User: The target is a DUF5133 domain-containing protein from Streptomyces.

Target sequence: MIVPDPKVARTLLTRYATLRIAQSEGERPETARELQDVTYTLCVLMGTSDVGEAVAAADALLAPAGAVTTAGPGLFLAV

Starting antibody Fv, with heavy (H:) and light (L:) chains each numbered sequentially: VH: QVQLVQSGAEVKKPGASVKVSCKASGYTFTEFNIHWVRQAPGQGLEWMGYIRTNSGDTYYHQNFKDRVTMTRDTSISTAYMELSRLRSDDTAVYYCARSVGYDAVLIGMDPWGQGTTVTVSS VL: DIVMSQSPSSLSASVGDRVTITCKSSQSLYDSEFEDNYLAWYQQKPGKSPKLLIYWADKLQSGVPDRFSGSGSGTDFTLTISSLQPEDFATYYCQQYYSGYTFGQGTKLEIK

Structure prediction before any mutation:
Amino acid sequence: MIVPDPKVARTLLTRYATLRIAQSEGERPETARELQDVTYTLCVLMGTSDVGEAVAAADALLAPAGAVTTAGPGLFLAV
Amino acid sequence: QVQLVQSGAEVKKPGASVKVSCKASGYTFTEFNIHWVRQAPGQGLEWMGYIRTNSGDTYYHQNFKDRVTMTRDTSISTAYMELSRLRSDDTAVYYCARSVGYDAVLIGMDPWGQGTTVTVSS
Amino acid sequence: DIVMSQSPSSLSASVGDRVTITCKSSQSLYDSEFEDNYLAWYQQKPGKSPKLLIYWADKLQSGVPDRFSGSGSGTDFTLTISSLQPEDFATYYCQQYYSGYTFGQGTKLEIK
Repeated sequence: MIVPDPKVARTLLTRYATLRIAQSEGERPETARELQDVTYTLCVLMGTSDVGEAVAAADALLAPAGAVTTAGPGLFLAV
Repeated sequence: QVQLVQSGAEVKKPGASVKVSCKASGYTFTEFNIHWVRQAPGQGLEWMGYIRTNSGDTYYHQNFKDRVTMTRDTSISTAYMELSRLRSDDTAVYYCARSVGYDAVLIGMDPWGQGTTVTVSS
Repeated sequence: DIVMSQSPSSLSASVGDRVTITCKSSQSLYDSEFEDNYLAWYQQKPGKSPKLLIYWADKLQSGVPDRFSGSGSGTDFTLTISSLQPEDFATYYCQQYYSGYTFGQGTKLEIK
């Protein structure tokens, strides 16, 4: 079993998120192609054919107990 | 053309409640969270809380936790913020904003709704 | 709460000028594991909602002109506009998301 490099997973997940936002602001051929490429690479990295599963797995890999440093006030204010 | 379209301006008396809606279009509503931020006249931005659109879980700033309720209806891609026991210093423009990123890779807030002016006066 | 202090509070400049706005946090926004700073910059024009410009201190948001740039690390951050355009006259906010969500008080950029 290959354990994904967290930095690679974070880079791909971040790019995926920004491309999803850019796509929703207006579809362009370069954005659509790049989103397809990132989707494929993220799925390969996370070992799944479904991008939704790949995103969830990458988010879980990256969401350590140190959520205070990355997760924002949600964990701080969850109670 | 991603949009967050908010409900119209409200005029309220002290002690009343207001419920602001935020309708999302142009993206998968349950993929990204919705934040609420207000801006008093001539003042800066004040974060109020956010809701996870997929689960409905809410996270409120301490200053609002006993007066604010955030909800969503995924069937119409709409988020709501209700603020109760209004005071004159709650007069502000209330914005909804979509999160960019996920729990582990939060980037920021984009886009923002057009804002809803809530005026609280006797 | 992490306090965010912007400087200056207001600034007058001419089209074509290079403009620098600073933002200081009461504690470090740097994540040593990922080597990123959790700071964003927003632009707000009068009567309009904010618009995201910069994320993670130095990353340019999609659709934002490349005359905008961010720099800094830890507690000291800078937004730079390399050649000011007429549409850039607005109020600019920094925001931390290292722990909670806190905005700076804003910097108003006006036409000289």

Reply: Every structure and binding effect described here is a computational prediction, not a measurement.

User: Rate L:p.Asp36Trp in CDR-L1: helps, hurts, or neutral?

Reply: Neutral, by prediction. L:Asp36 forms a salt bridge with target Arg10, whereas tryptophan rests against target Thr14. The pose shifts, parting H:Val2 from target Ser24 and L:Trp56 from Arg10. The new packing may offset these losses. The starting design remains the parent.

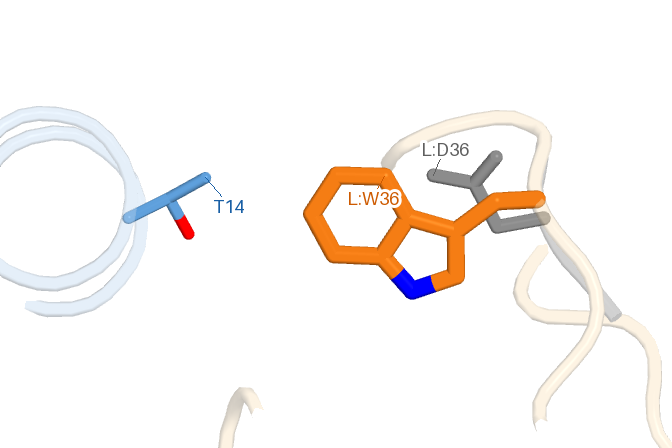
L:p.Asp36Trp beside target Thr14, with the old side chain gray and overlaid on the new pose, the new one orange and the target blue. Here and below, any dashes link polar atoms that lie close in one sampled model; a bond that most other predictions lack is treated as absent in the text.

User: Does the L:p.Tyr38Arg variant bind more tightly than the parent?

Reply: No, it is predicted to bind about as tightly, and is not kept. This CDR-L1 tyrosine hydrogen-bonds to target Arg10, and arginine puts a like charge there instead. The pose shifts, perhaps easing the repulsion.

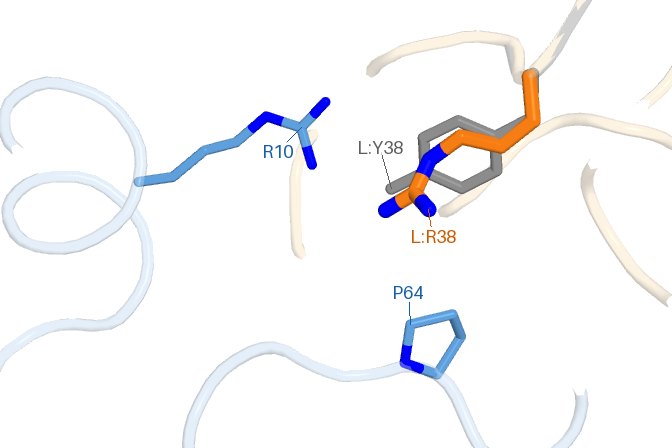
L:p.Tyr38Arg with target Arg10 and Pro64.

User: H:p.Ala104Tyr in CDR-H3 would impair recognition of the target. True?

Reply: Not true; recognition is predicted to improve. Alanine touches target Leu62 and Ala63, and its backbone hydrogen-bonds to target Asp59. Tyrosine keeps all this and adds packing against target Asp59, Pro64 and Leu75. In the shifted pose, H:Val105 also meets Leu62, and L:Phe34 meets target Lys7. The ring probably covers nonpolar surface that a methyl cannot reach. This variant becomes the parent.

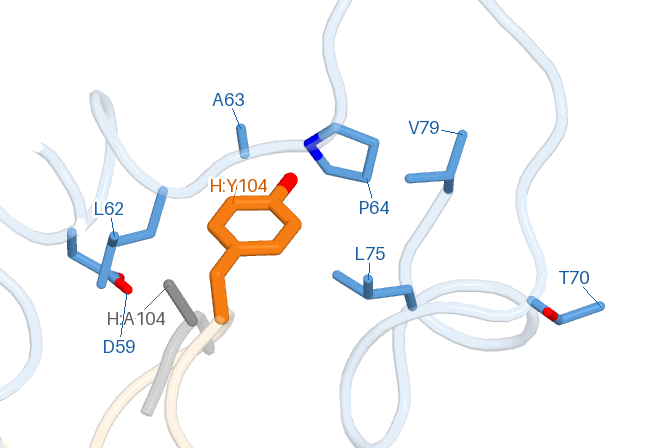
H:p.Ala104Tyr among target Asp59, Leu62, Ala63, Pro64 and Leu75.

User: Would H:p.Tyr102Asp make a stronger or a weaker candidate?

Reply: Far weaker, the predictions suggest. This CDR-H3 tyrosine lies against target Leu13, Ala17, Val55 and Asp59, all in helices. With aspartate, no reliable pose emerges. A short acid seems ill suited to a mostly hydrophobic patch bordered by another acid.

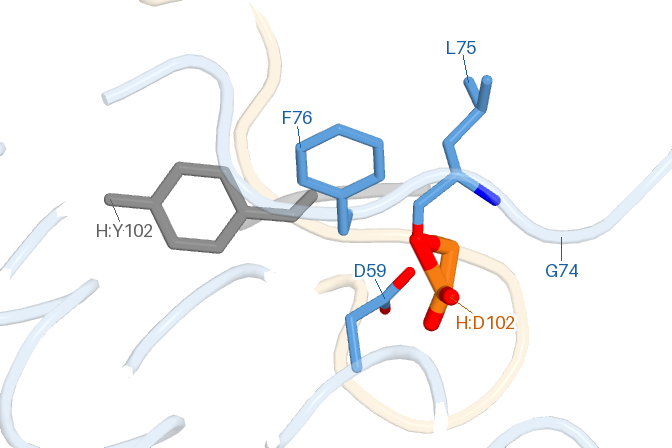
H:p.Tyr102Asp with target Asp59, Gly74, Leu75 and Phe76.

User: Does H:p.Leu106Trp help, hurt, or leave things level?

Reply: Predicted binding stays about level, so leucine remains. Neither residue holds a steady target contact at this CDR-H3 position. Nearby, H:Ile107 gains target Thr18 and Ile21, H:Val105 trades target Leu62 for Thr14, and H:Tyr102 loses target Asp59. These changes may cancel out.

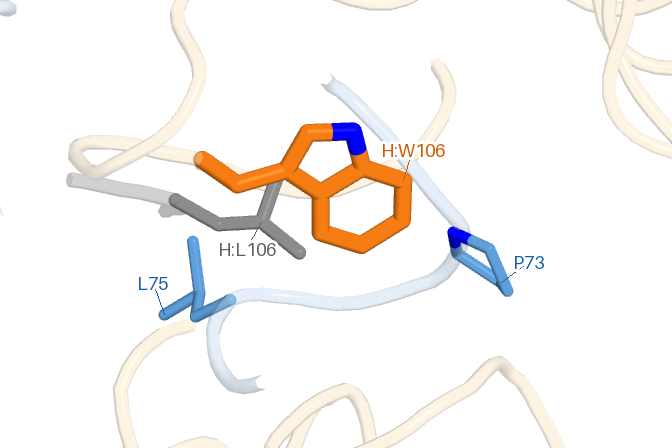
H:p.Leu106Trp with target Pro73 and Leu75.

User: Does H:p.Leu106Gly give tighter binding than the parent?

Reply: No, weaker binding is expected. Glycine only grazes target Thr70, and the pose moves. H:Tyr104 trades target Pro64 for Ala67, H:Val105 trades target Leu62 for Thr14, H:Tyr102 loses target Asp59, and H:Ile107 gains target Ile21. Since tryptophan is tolerated, a substantial side chain may brace the loop, while glycine leaves it too flexible.

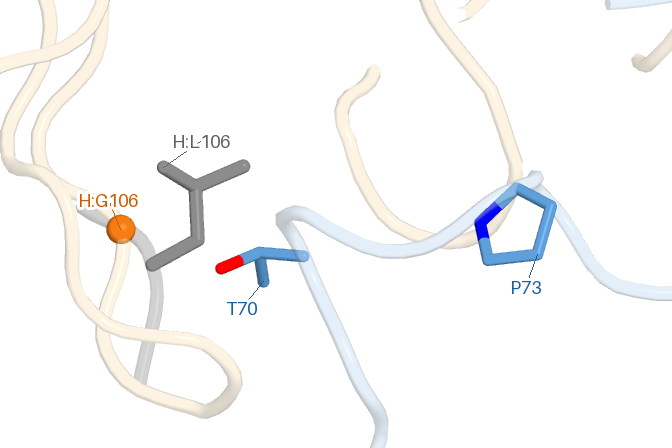
H:p.Leu106Gly with target Thr70 and Pro73.

User: H:p.Tyr102Val would impair recognition. True?

Reply: True, predicted recognition is severely impaired. The tyrosine's packing against target Leu13, Ala17, Val55 and Asp59 gives way to an uncertain pose. Hydrophobicity alone appears insufficient, perhaps because valine is too short to span the patch.

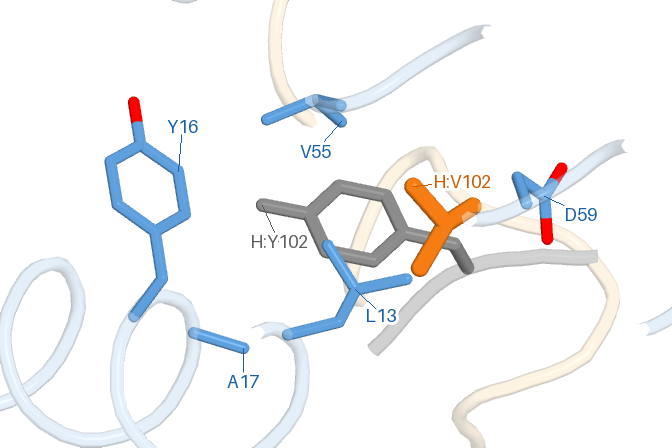
H:p.Tyr102Val with target Leu13, Tyr16, Ala17, Val55 and Asp59.

User: Is the L:p.Asp36Val variant a stronger or a weaker candidate?

Reply: Weaker, as modelled. The salt bridge to target Arg10 dwindles to a glancing contact, and H:Val105 exchanges target Leu62 for Thr14. Valine apparently gives up the charge without the compensating packing that tryptophan offers in the starting design.

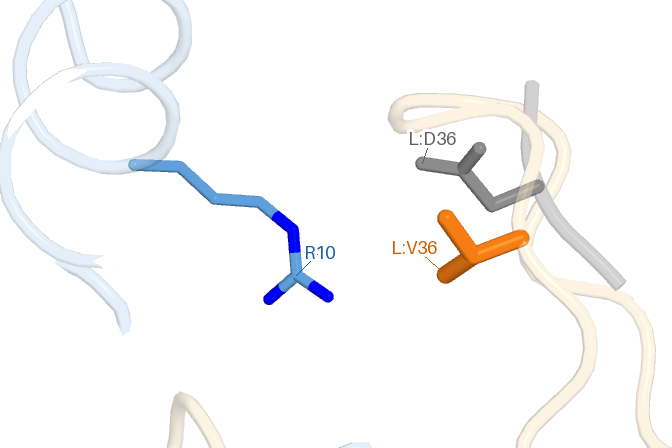
L:p.Asp36Val beside target Arg10.

User: How does H:p.Tyr102Asn rate: helpful, harmful, or neutral?

Reply: Very harmful to predicted binding. Without the ring against target Leu13, Ala17, Val55 and Asp59, the antibody again cannot be placed with confidence. Acidic, hydrophobic and neutral polar replacements all fare badly and all are smaller, suggesting that the site needs tyrosine's size and shape.

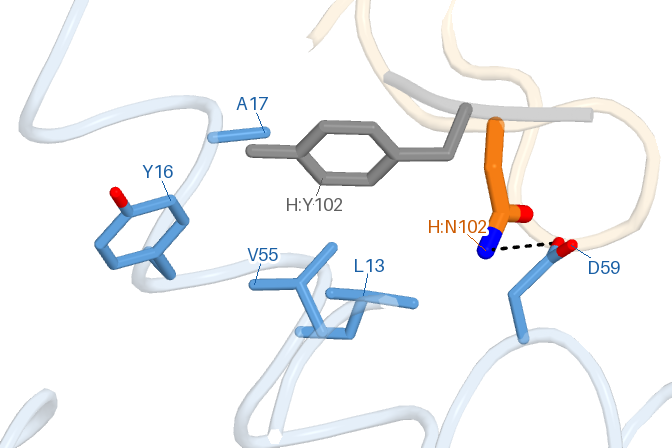
H:p.Tyr102Asn with target Leu13, Tyr16, Ala17, Val55 and Asp59.

User: Does the H:p.Gly101Ile variant bind more tightly than the parent?

Reply: No, less tightly, by prediction. This CDR-H3 glycine brushes target Ala17, while isoleucine finds no lasting contact. H:Ile107 gains target Ala17 and Ile21, but H:Val105 loses target Leu62. A branched residue may restrict a backbone shape that glycine allows.

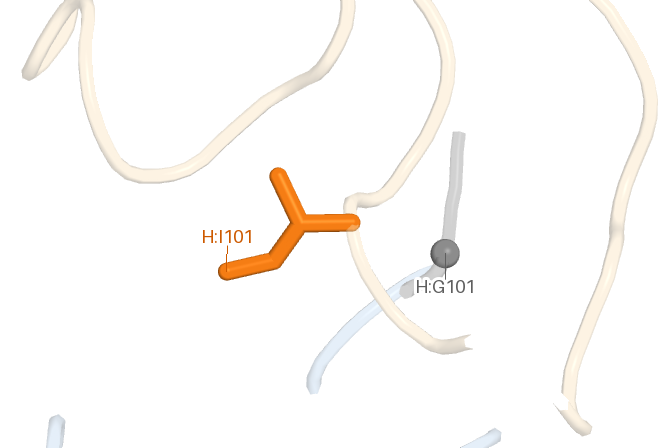
H:p.Gly101Ile, with no target residue near enough to draw.

User: L:p.Gln61Tyr in CDR-L2 would impair recognition. True?

Reply: Not true; computed recognition improves, and this variant becomes the parent. Both glutamine and tyrosine only skim target Ile21, so the contacts do not explain the gain.

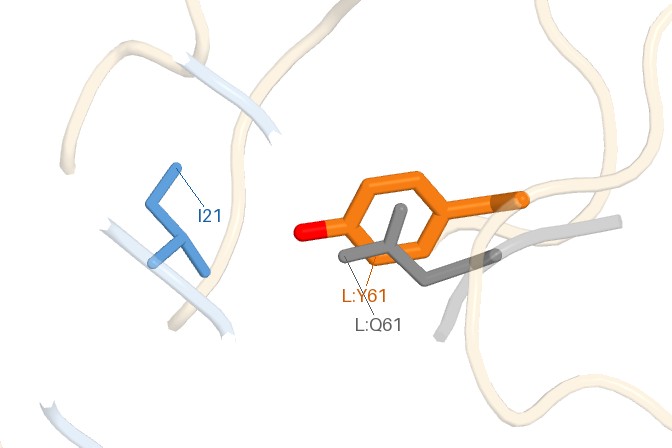
L:p.Gln61Tyr beside target Ile21.

User: On this parent, would L:p.Tyr38Arg make a stronger or a weaker candidate?

Reply: Weaker, it seems from the predictions. The hydrogen bond to target Arg10 again gives way to neighboring positive charges, and a new salt bridge between L:Glu35 and target Lys7 does not make up for it. Unlike in the starting design, the pose holds, possibly leaving the repulsion unrelieved.

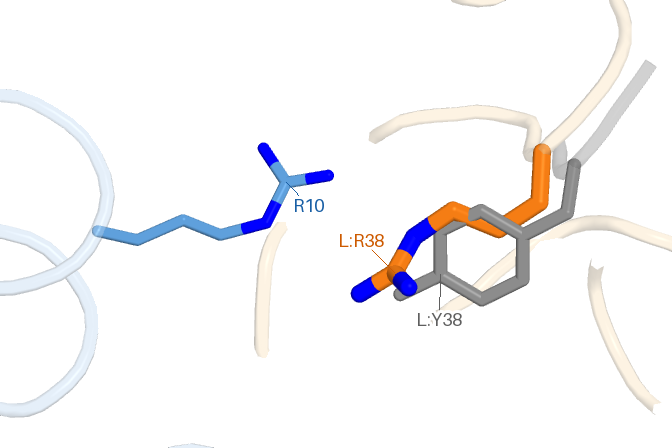
L:p.Tyr38Arg beside target Arg10.

User: Rate H:p.Tyr104Pro: helps, hurts, or neutral?

Reply: It hurts predicted binding greatly. In the parent, tyrosine contacts target Asp59, Leu62, Ala63, Pro64 and Pro73, with a backbone hydrogen bond to Asp59. Proline yields no dependable pose. It removes the aromatic ring and the backbone NH while constraining the loop, and any of these could matter.

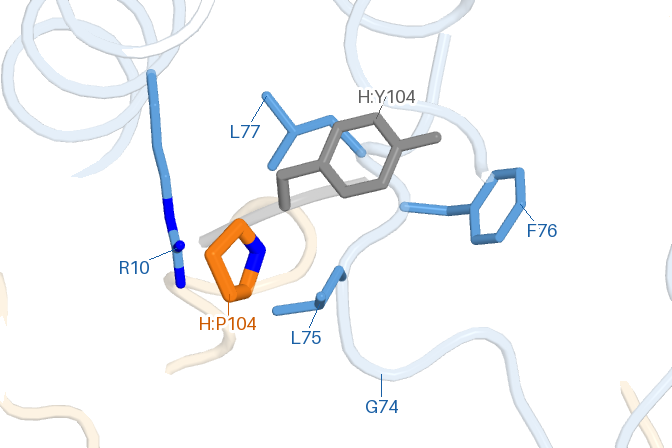
H:p.Tyr104Pro with target Arg10, Gly74, Leu75, Phe76 and Leu77.

User: Does H:p.Ile107Met in CDR-H3 tighten binding relative to the parent?

Reply: Yes, tighter binding is predicted, and the edit is carried forward. Both side chains sit against target Thr14. Elsewhere, H:Val105 gains Thr14 too, and H:Thr28 forms a hydrogen bond with target Arg20. Flexible, unbranched methionine may let the surrounding interface settle more closely.

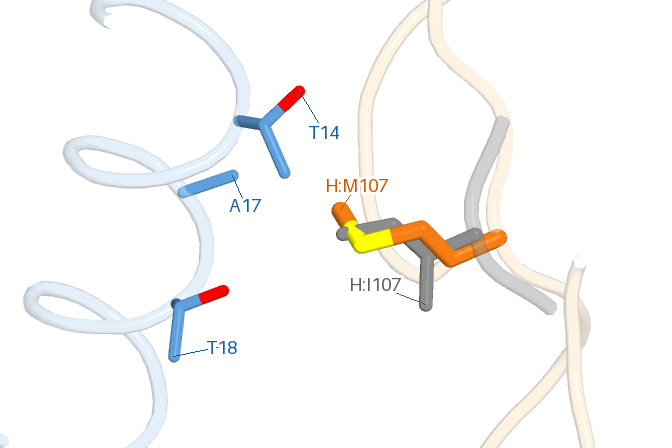
H:p.Ile107Met with target Thr14, Ala17 and Thr18.

User: H:p.Asp103Pro in the same loop would impair recognition. True?

Reply: True, recognition is expected to suffer. Aspartate sits near the like charge of target Asp59 but also makes a backbone hydrogen bond to it. Proline lacks that bond and only grazes target Asp59 and Leu75. L:Asp31 loses target Phe76, although H:Tyr50 gains hydrogen bonds to the backbone of target Ala71 and Gly72. The lost bond or a stiffer loop probably outweighs any relief from repulsion.

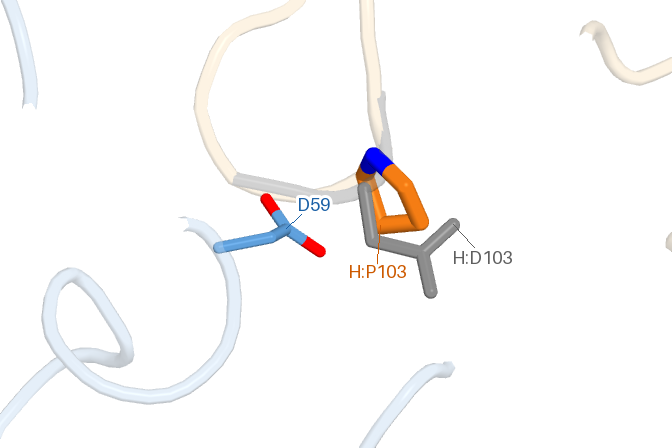
H:p.Asp103Pro beside target Asp59.

User: Which variant ranks highest overall?

Reply: The one combining H:p.Ala104Tyr, L:p.Gln61Tyr and H:p.Ile107Met. Its predicted binding is far better than the starting design's, and its interface is modelled with confidence.

Its sequence: VH: QVQLVQSGAEVKKPGASVKVSCKASGYTFTEFNIHWVRQAPGQGLEWMGYIRTNSGDTYYHQNFKDRVTMTRDTSISTAYMELSRLRSDDTAVYYCARSVGYDYVLMGMDPWGQGTTVTVSS VL: DIVMSQSPSSLSASVGDRVTITCKSSQSLYDSEFEDNYLAWYQQKPGKSPKLLIYWADKLYSGVPDRFSGSGSGTDFTLTISSLQPEDFATYYCQQYYSGYTFGQGTKLEIK

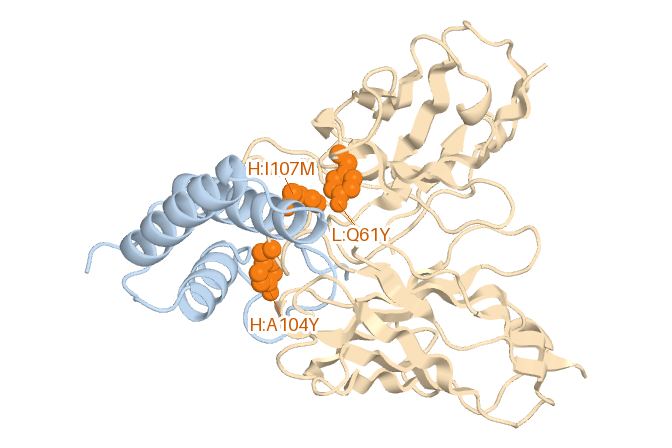
The whole complex, with the target pale blue, the antibody pale orange and the side chains that differ from the start as orange spheres.

User: What does this target want from a binder?

Reply: The predictions favor a CDR-H3 with two large aromatics: H:Tyr102 against target Leu13, Ala17 and Val55, and H:Tyr104 across target Leu62, Ala63 and Pro64. They also favor backbone hydrogen bonds from H:Asp103 and H:Tyr104 to target Asp59, and a flexible hydrophobic H:Met107 against target Thr14. Target Arg10 is well served by acidic L:Asp36 and hydrogen-bonding L:Tyr38, while L:Tyr61 is preferred for unclear reasons.

They disfavor smaller replacements for H:Tyr102, proline in place of H:Asp103 or H:Tyr104, isoleucine for H:Gly101 and glycine for H:Leu106. Near target Arg10, they caution against adding positive charge, or removing the salt bridge without new packing in return.